A glycine sits partway along a helix of the target, leaving a spot with no side chain among small hydrophobic residues and a rim of charged ones. The target is a DUF982 domain-containing protein from Hyphomicrobiales, and the binder is a helical minibinder of 66 residues. All structures and binding outcomes here are computed, not measured.

Target sequence: MLSKPFEKPIRVWVGLGFPRQLNTVIDAYQFAQEWCGNSPEQRAAVRACKAALTGDVDAETARGVFVAFARKKDILMEDIAMPVMTAGPRAHHA

Starting binder: SAFLDFVRSVLEAFAEDRERGVSANFPRTGPQLLRFFERVGDEDFGVDPSTLAALRSLIDRFISSA

Predicted complex (target, then binder):
């Protein structure tokens, strides 16, 4: 199964508010399948990612569907604003 | 119209990429989204035919607004 990278990665919040970066359609597919909700938007995201893996749609088409799902579920990290609630990327700075 | 709100959210994601100057292949994306959402609207959202007609109009307007 080909990875099918996105032109720009998707970032989402998981668990205890940790960011998770999804670089490829496979990453987004796995995330959407593992997501604990059960809604039409989640199922649409799973189907869009699968369609991209089979070549029925472009990876960028599936990206848009996934982003809308993530935004609807309030787990999308918006691209232009690294959330200010995110601590610095390093564990410490001594 | 939860379905159409979701479709609009998808189209907004593509519009944001276009505004930022990121390449967006709307001629390919539009037909792909239409076919995809016709299936999703029927199978996942259970929408009626009038909502599917609204879907077509929404995507056509988005594509032609380029």
């Amino acid at each position: 199964m080909l990875s099918k990278p996105f032109e720009k990665p998707i970032r989402v919040w998981v668990g205890l508010g940790f960011p998770r970066q999804l670089n490829t359609v496979i990453d987004a597919y796995q995330f959407a399948q593992e997501w604990c909700g059960n809604s039409p938007e989640q199922r649409a995201a799973v189907r869009a990612c699968k369609a991209a893996l089979t070549g029925d749609v472009d990876a960028e088409t599936a990206r848009g569907v996934f982003v809308a799902f993530a935004r609807k579920k309030d787990i999308l990290m918006e691209d232009i604003a690294m959330p200010v609630m995110t601590a610095g990327p390093r564990a410490h700075h001594a | 119209s939860a379905f159409l709100d979701f479709v609009r959210s998808v189209l907004e994601a593509f519009a944001e990429d276009r505004e930022r100057g990121v390449s967006a292949n709307f001629p390919r994306t539009g037909p792909q989204l239409l076919r995809f959402f016709e299936r999703v609207g029927d199978e996942d959202f259970g929408v009626d035919p009038s909502t599917l007609a609204a879907l077509r109009s929404l995507i056509d307007r988005f594509i032609s607004s380029a």

That glycine is target G64. Binder helix 1 lies across it and nearby V65 and A68, while helix 2 runs past target T61, A44 and R47. Each step mutates the current lead, the best design so far, and is compared with it.

## Step 1

What does V10A do in binder helix 1?

Result: It scores above the starting design and becomes the current lead. Valine touches target G64, V65 and A68, whereas alanine touches only V65. Binder R28 loses its salt bridge to target D58, but binder A13, F36 and F37 gain contacts with target G64, V57 and V65, respectively. The smaller side chain may let its neighbours settle closer.

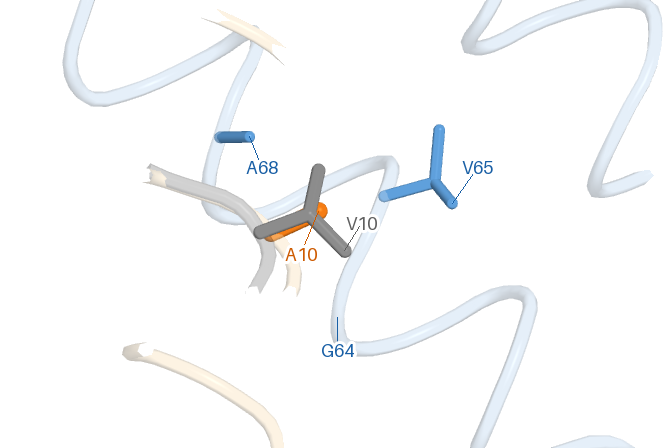
V10A beside target G64, V65 and A68, with the old side chain gray, the new one orange and target residues blue. The close-ups each come from a single predicted structure, whose polar contacts are dashed; a bond that most other predictions lack is treated as absent in the text.

## Step 2

How does A13L+R20K+Q32M+E43Y fare?

Result: The variant scores far below the current lead and cannot be placed reliably on the target. Leucine may crowd target G64 and V67, where A13 fits, and tyrosine cannot keep E43's salt bridge to target R47. No single mutation can be blamed.

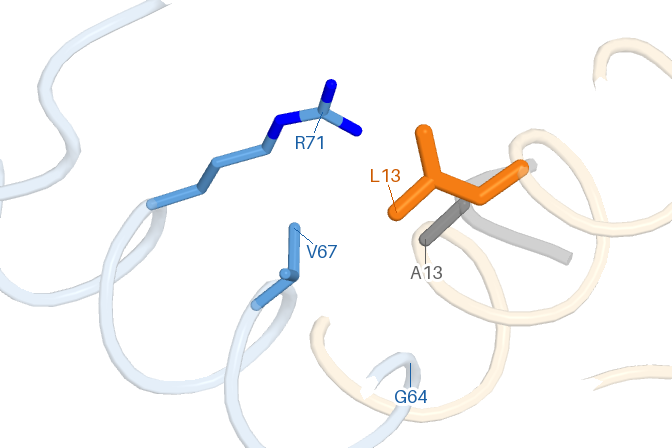
A13L overlaid on the earlier pose, near target G64, V67 and R71.

## Step 3

What comes of adding a hydroxyl in helix 2 with F36Y?

Result: This scores below the current lead. Phenylalanine rests against target R47, A48 and V57, while tyrosine keeps only V57. The polar hydroxyl probably suits this largely nonpolar niche poorly.

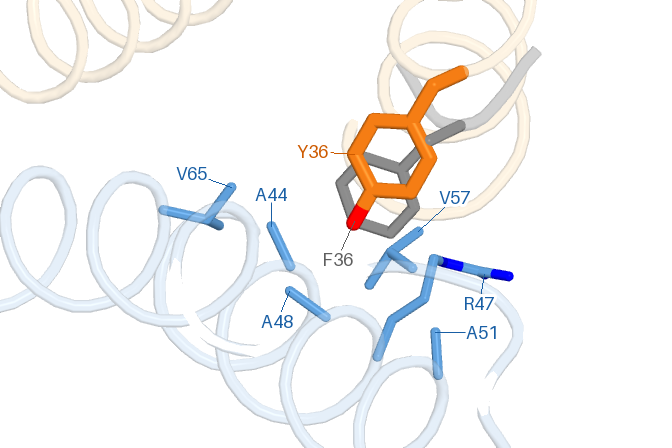
F36Y among target A44, R47, A48, A51, V57 and V65.

## Step 4

What about S64A in helix 3?

Result: It scores level with the current lead and is not kept. Neither side chain has a lasting contact with the target, which likely explains the indifference.

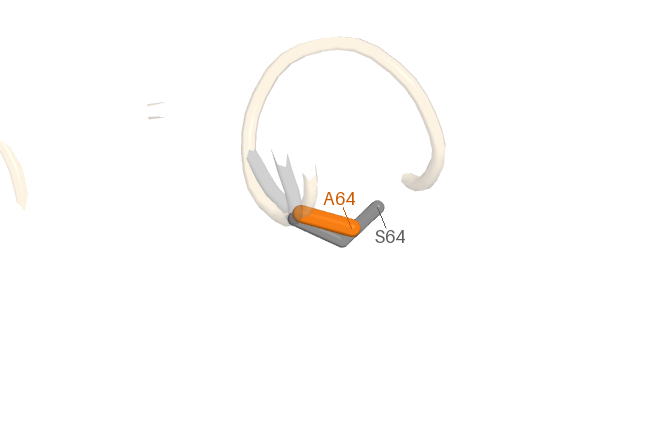
S64A, with no target residue near enough to draw.

## Step 5

How does helix 1 respond to A13S?

Result: The two designs score about alike, so alanine stays. Serine keeps the contact with target V67 but not with G64. It seems small enough to fit despite its polarity.

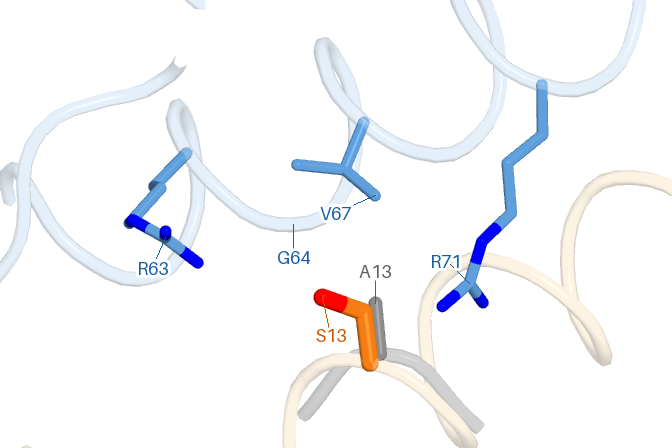
A13S beside target R63, G64, V67 and R71.

## Step 6

What happens with R28Y in helix 2?

Result: It lands far below the current lead, with no dependable binding pose. R28 only grazes target E60 and T61, so its contacts do not explain the drop. Its positive charge may matter near the acidic target residues D58 and E60.

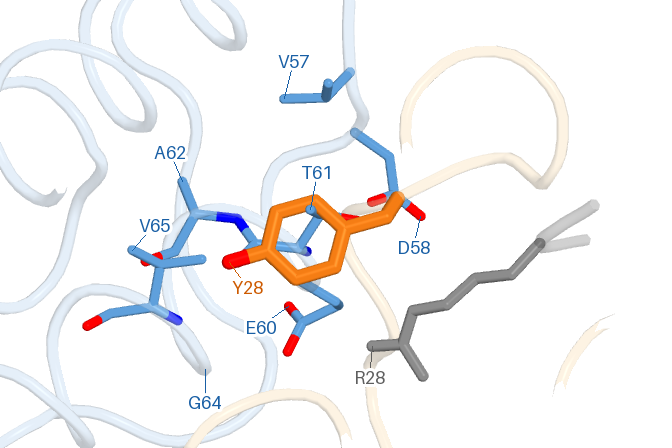
R28Y overlaid on the earlier pose, near target D58, E60 and T61.

## Step 7

Where does F14S+D17N+R20K+R28Y land?

Result: It scores far below the current lead, and its placement is uncertain. The mutations remove the F14 ring from target T61 and G64, along with the D17 charge that pairs with target R63. R28Y alone already causes a large drop, so the cost of the others is unknown.

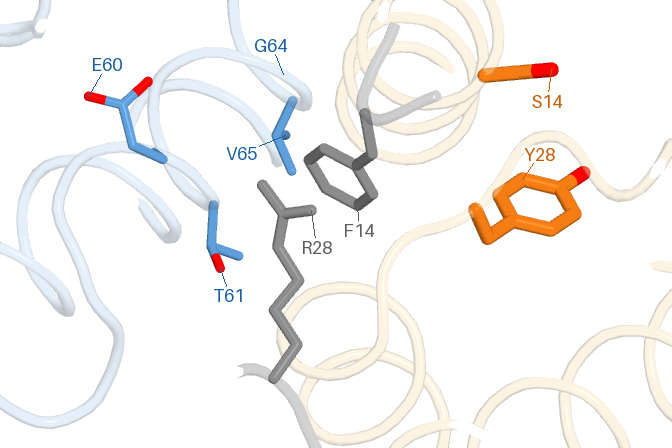
R28Y and F14S overlaid on the earlier pose, near target E60, T61, G64 and V65.

## Step 8

What is the effect of F6L+S9K+F36Y+F37L?

Result: This set scores far below the current lead, and no convincing complex emerges. In the lead, binder F6 spans target E41, A44, V65, A68 and F69, while S9 meets target A68 and F37 meets target V65. Trading two rings for leucines may hollow out this packing, though F36Y is also unfavorable by itself.

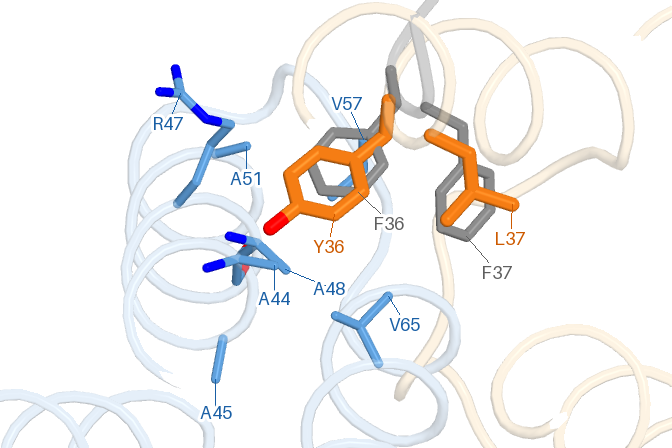
F36Y and F37L overlaid on the earlier pose, near target R47, A48, V57 and V65.

## Step 9

How does A10S+F14R+L33E+F36L compare?

Result: It falls far below the current lead and has no trustworthy pose. Polar or charged groups replace nonpolar ones facing target T61, G64 and V65, and the ring against target R47, A48 and V57 disappears. The cost of burying charge is a plausible cause, but it is not isolated.

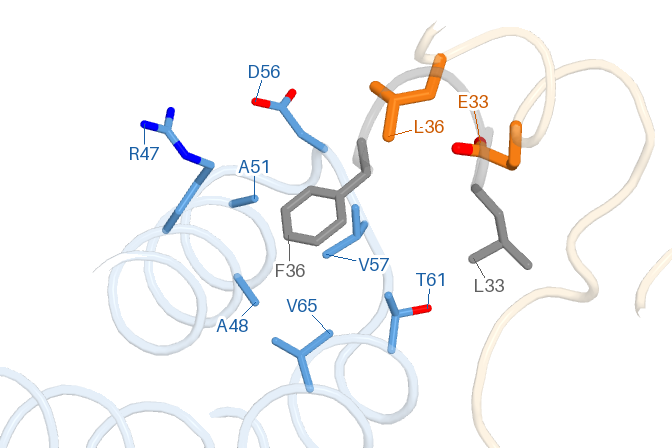
F36L and L33E overlaid on the earlier pose, near target R47, A48, V57 and T61.

## Step 10

What does a longer side chain do in A10M?

Result: Methionine scores below the current lead's alanine. It touches target G64 instead of V65, while binder S9 loses target A68 and binder A13 loses target G64 and V67. Together with the valine comparison, this suggests that bulk here props helix 1 away.

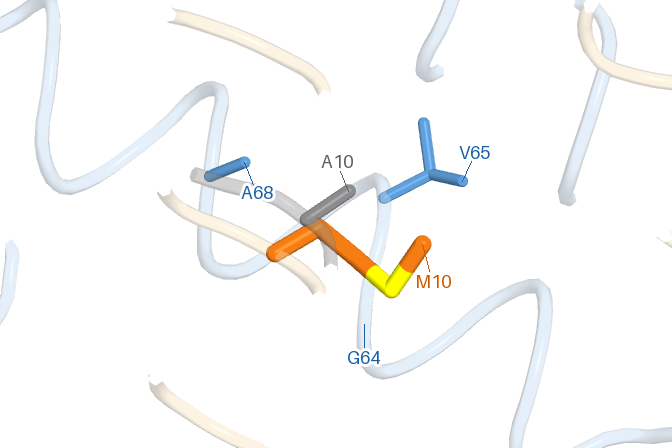
A10M beside target G64, V65 and A68.

## Step 11

What follows from F37V+R39Q+V40E+D44Y, all in helix 2?

Result: The combination scores far below the current lead, with its position on the target unresolved. Tyrosine cannot form D44's salt bridge to target R47, V40E brings charge toward target A44, and F37V shrinks a partner of target V65. Any of these could contribute.

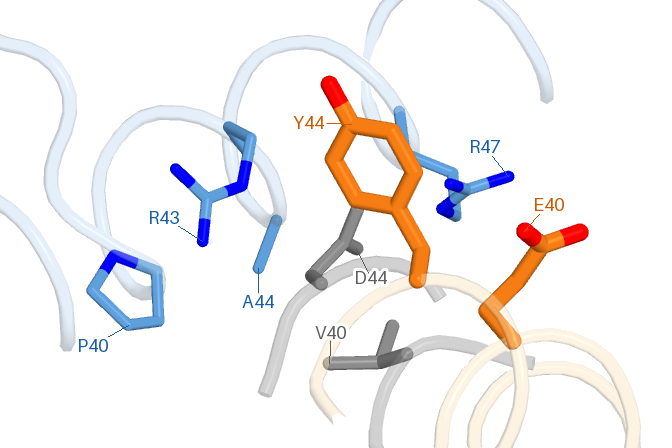
D44Y and V40E overlaid on the earlier pose, near target P40, R43, A44 and R47.

## Step 12

How does the single mutation D44W fare?

Result: It scores far below the current lead. Tryptophan lies against target P40, R43 and R47 but gives up the salt bridge to R47 and the backbone hydrogen bond with R43. Binder A10 also loses target V65. Added surface apparently cannot replace a negative charge beside these arginines.

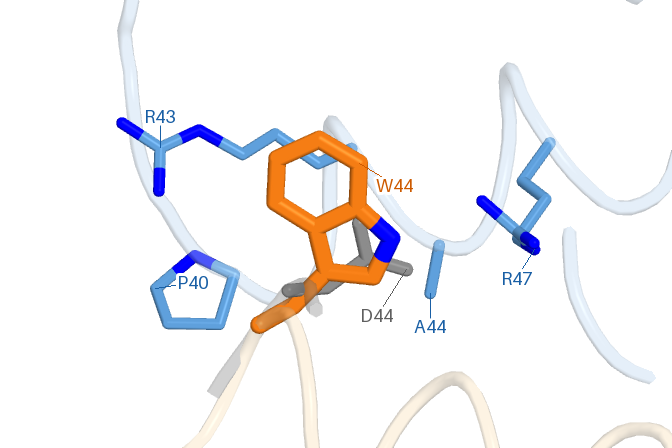
D44W beside target P40, R43, A44 and R47.

## Step 13

What does V40Y do, one helical turn earlier?

Result: The design comes in far below the current lead. Valine touches target A44, whereas tyrosine meets R47. Binder R28 regains its salt bridge to target D58, but the contacts of binder A10 with target V65, A13 with G64 and F36 with V57 vanish. The large ring may disturb the fit of both helices.

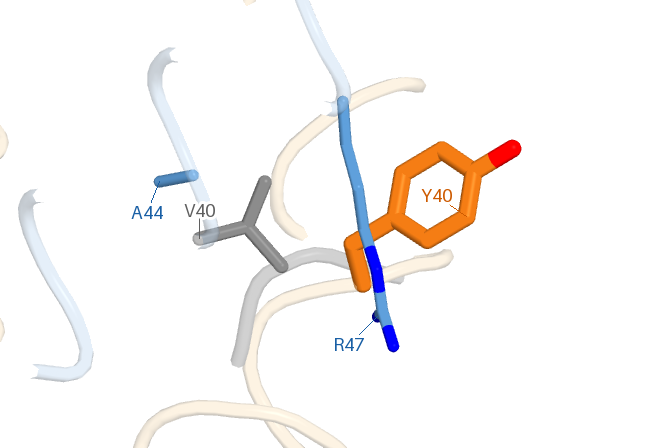
V40Y beside target A44 and R47.

## Step 14

What comes of F14L+V22L+R39P+D44E?

Result: It scores above the current lead, and all four mutations are carried forward. E44 keeps aspartate's interactions, adding a salt bridge to target R43 and contact with P40, plausibly through its longer reach. R39P removes a positive charge beside target R47.

Binder L14 keeps target G64 but loses T61, and L22, in the loop, keeps target K8 but loses E7. Binder V40 also leaves target A44. Better charge matching may explain the gain, although no mutation is tested alone.

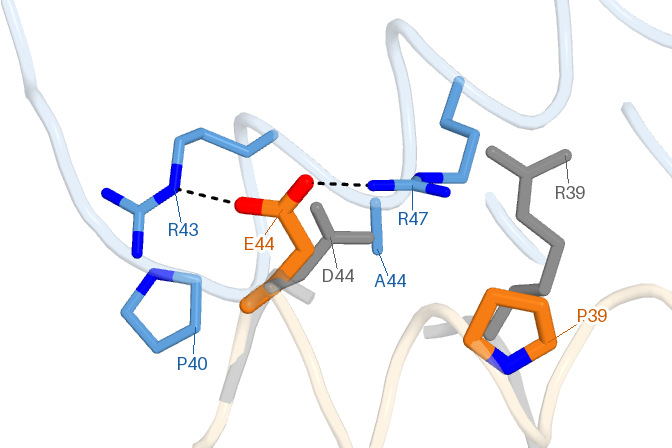
D44E and R39P beside target P40, R43, A44 and R47.

## Step 15

What happens with D17L in helix 1?

Result: It scores far below the current lead. Leucine touches target E60 and ends the like-charge pairing there, but forfeits the salt bridge to target R63. The binder shifts, and its S9, A10 and A13 lose target A68, V65 and V67, respectively. The bridge may help hold helix 1 in register.

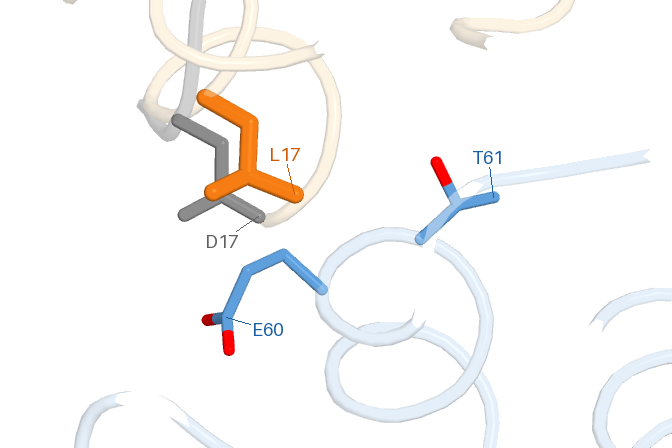
D17L near target E60 and T61, with the old binder overlaid on the new pose.

## Step 16

How does R20A, further along helix 1, compare?

Result: It scores on a par with the current lead and is not adopted. Alanine loses both a salt bridge to target D79 and a like-charge approach to target K8, effects that may cancel.

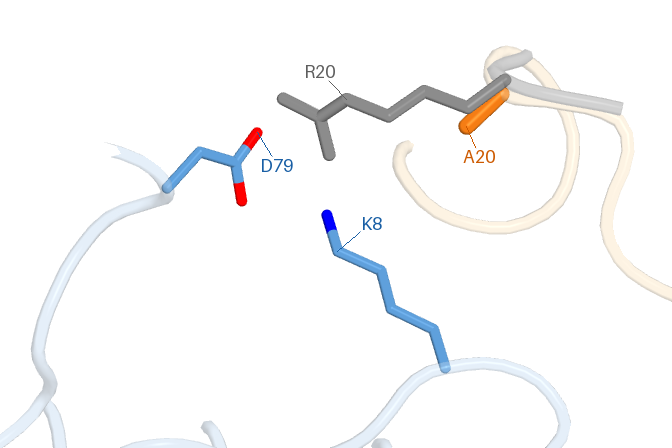
R20A near target K8 and D79.

## Step 17

What does T29K do in helix 2?

Result: It roughly ties with the current lead, so threonine remains. Threonine only brushes target D58 and T61, while lysine forms salt bridges to D58 and E60 and a hydrogen bond to T61. The binder loop loses contacts with target E7 and K8, which may offset these gains.

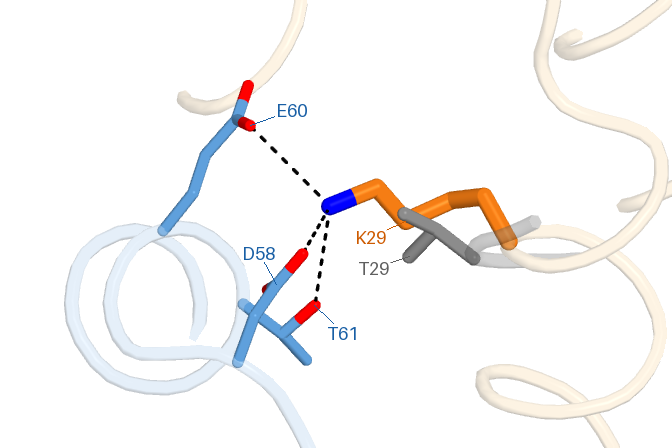
T29K beside target D58, E60 and T61.

## What does this target want from a binder?

The best design comes from step 14, carries V10A+F14L+V22L+R39P+D44E and scores far above the start, with a confidently predicted interface.

Final binder: SAFLDFVRSALEALAEDRERGLSANFPRTGPQLLRFFEPVGDEEFGVDPSTLAALRSLIDRFISSA

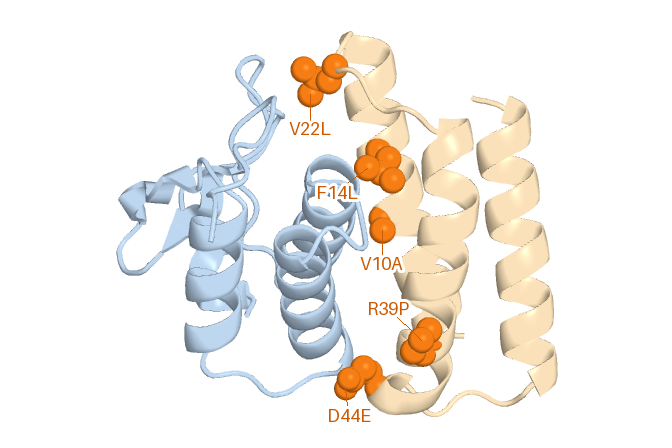
The final complex, with the target pale blue, the binder pale orange and side chains that differ from the start as orange spheres.

The predictions favor small side chains against the target helix bearing G64 and V65: alanine at binder position 10, and alanine or serine at 13. Around them, binder F6, F36 and F37 supply hydrophobic packing, although only F36 is tested alone, and leucine is accommodated at 14. At the rim, the predictions favor an acid at binder position 44 for target R43 and R47, aspartate at 17 for target R63, and arginine at 28 near target D58.

They disfavor bulk at binder position 10, tyrosine at 28, 36 or 40, and hydrophobic replacements for the acids at 17 and 44. Salt bridges from positions 20 and 29 appear optional, making little difference to predicted binding.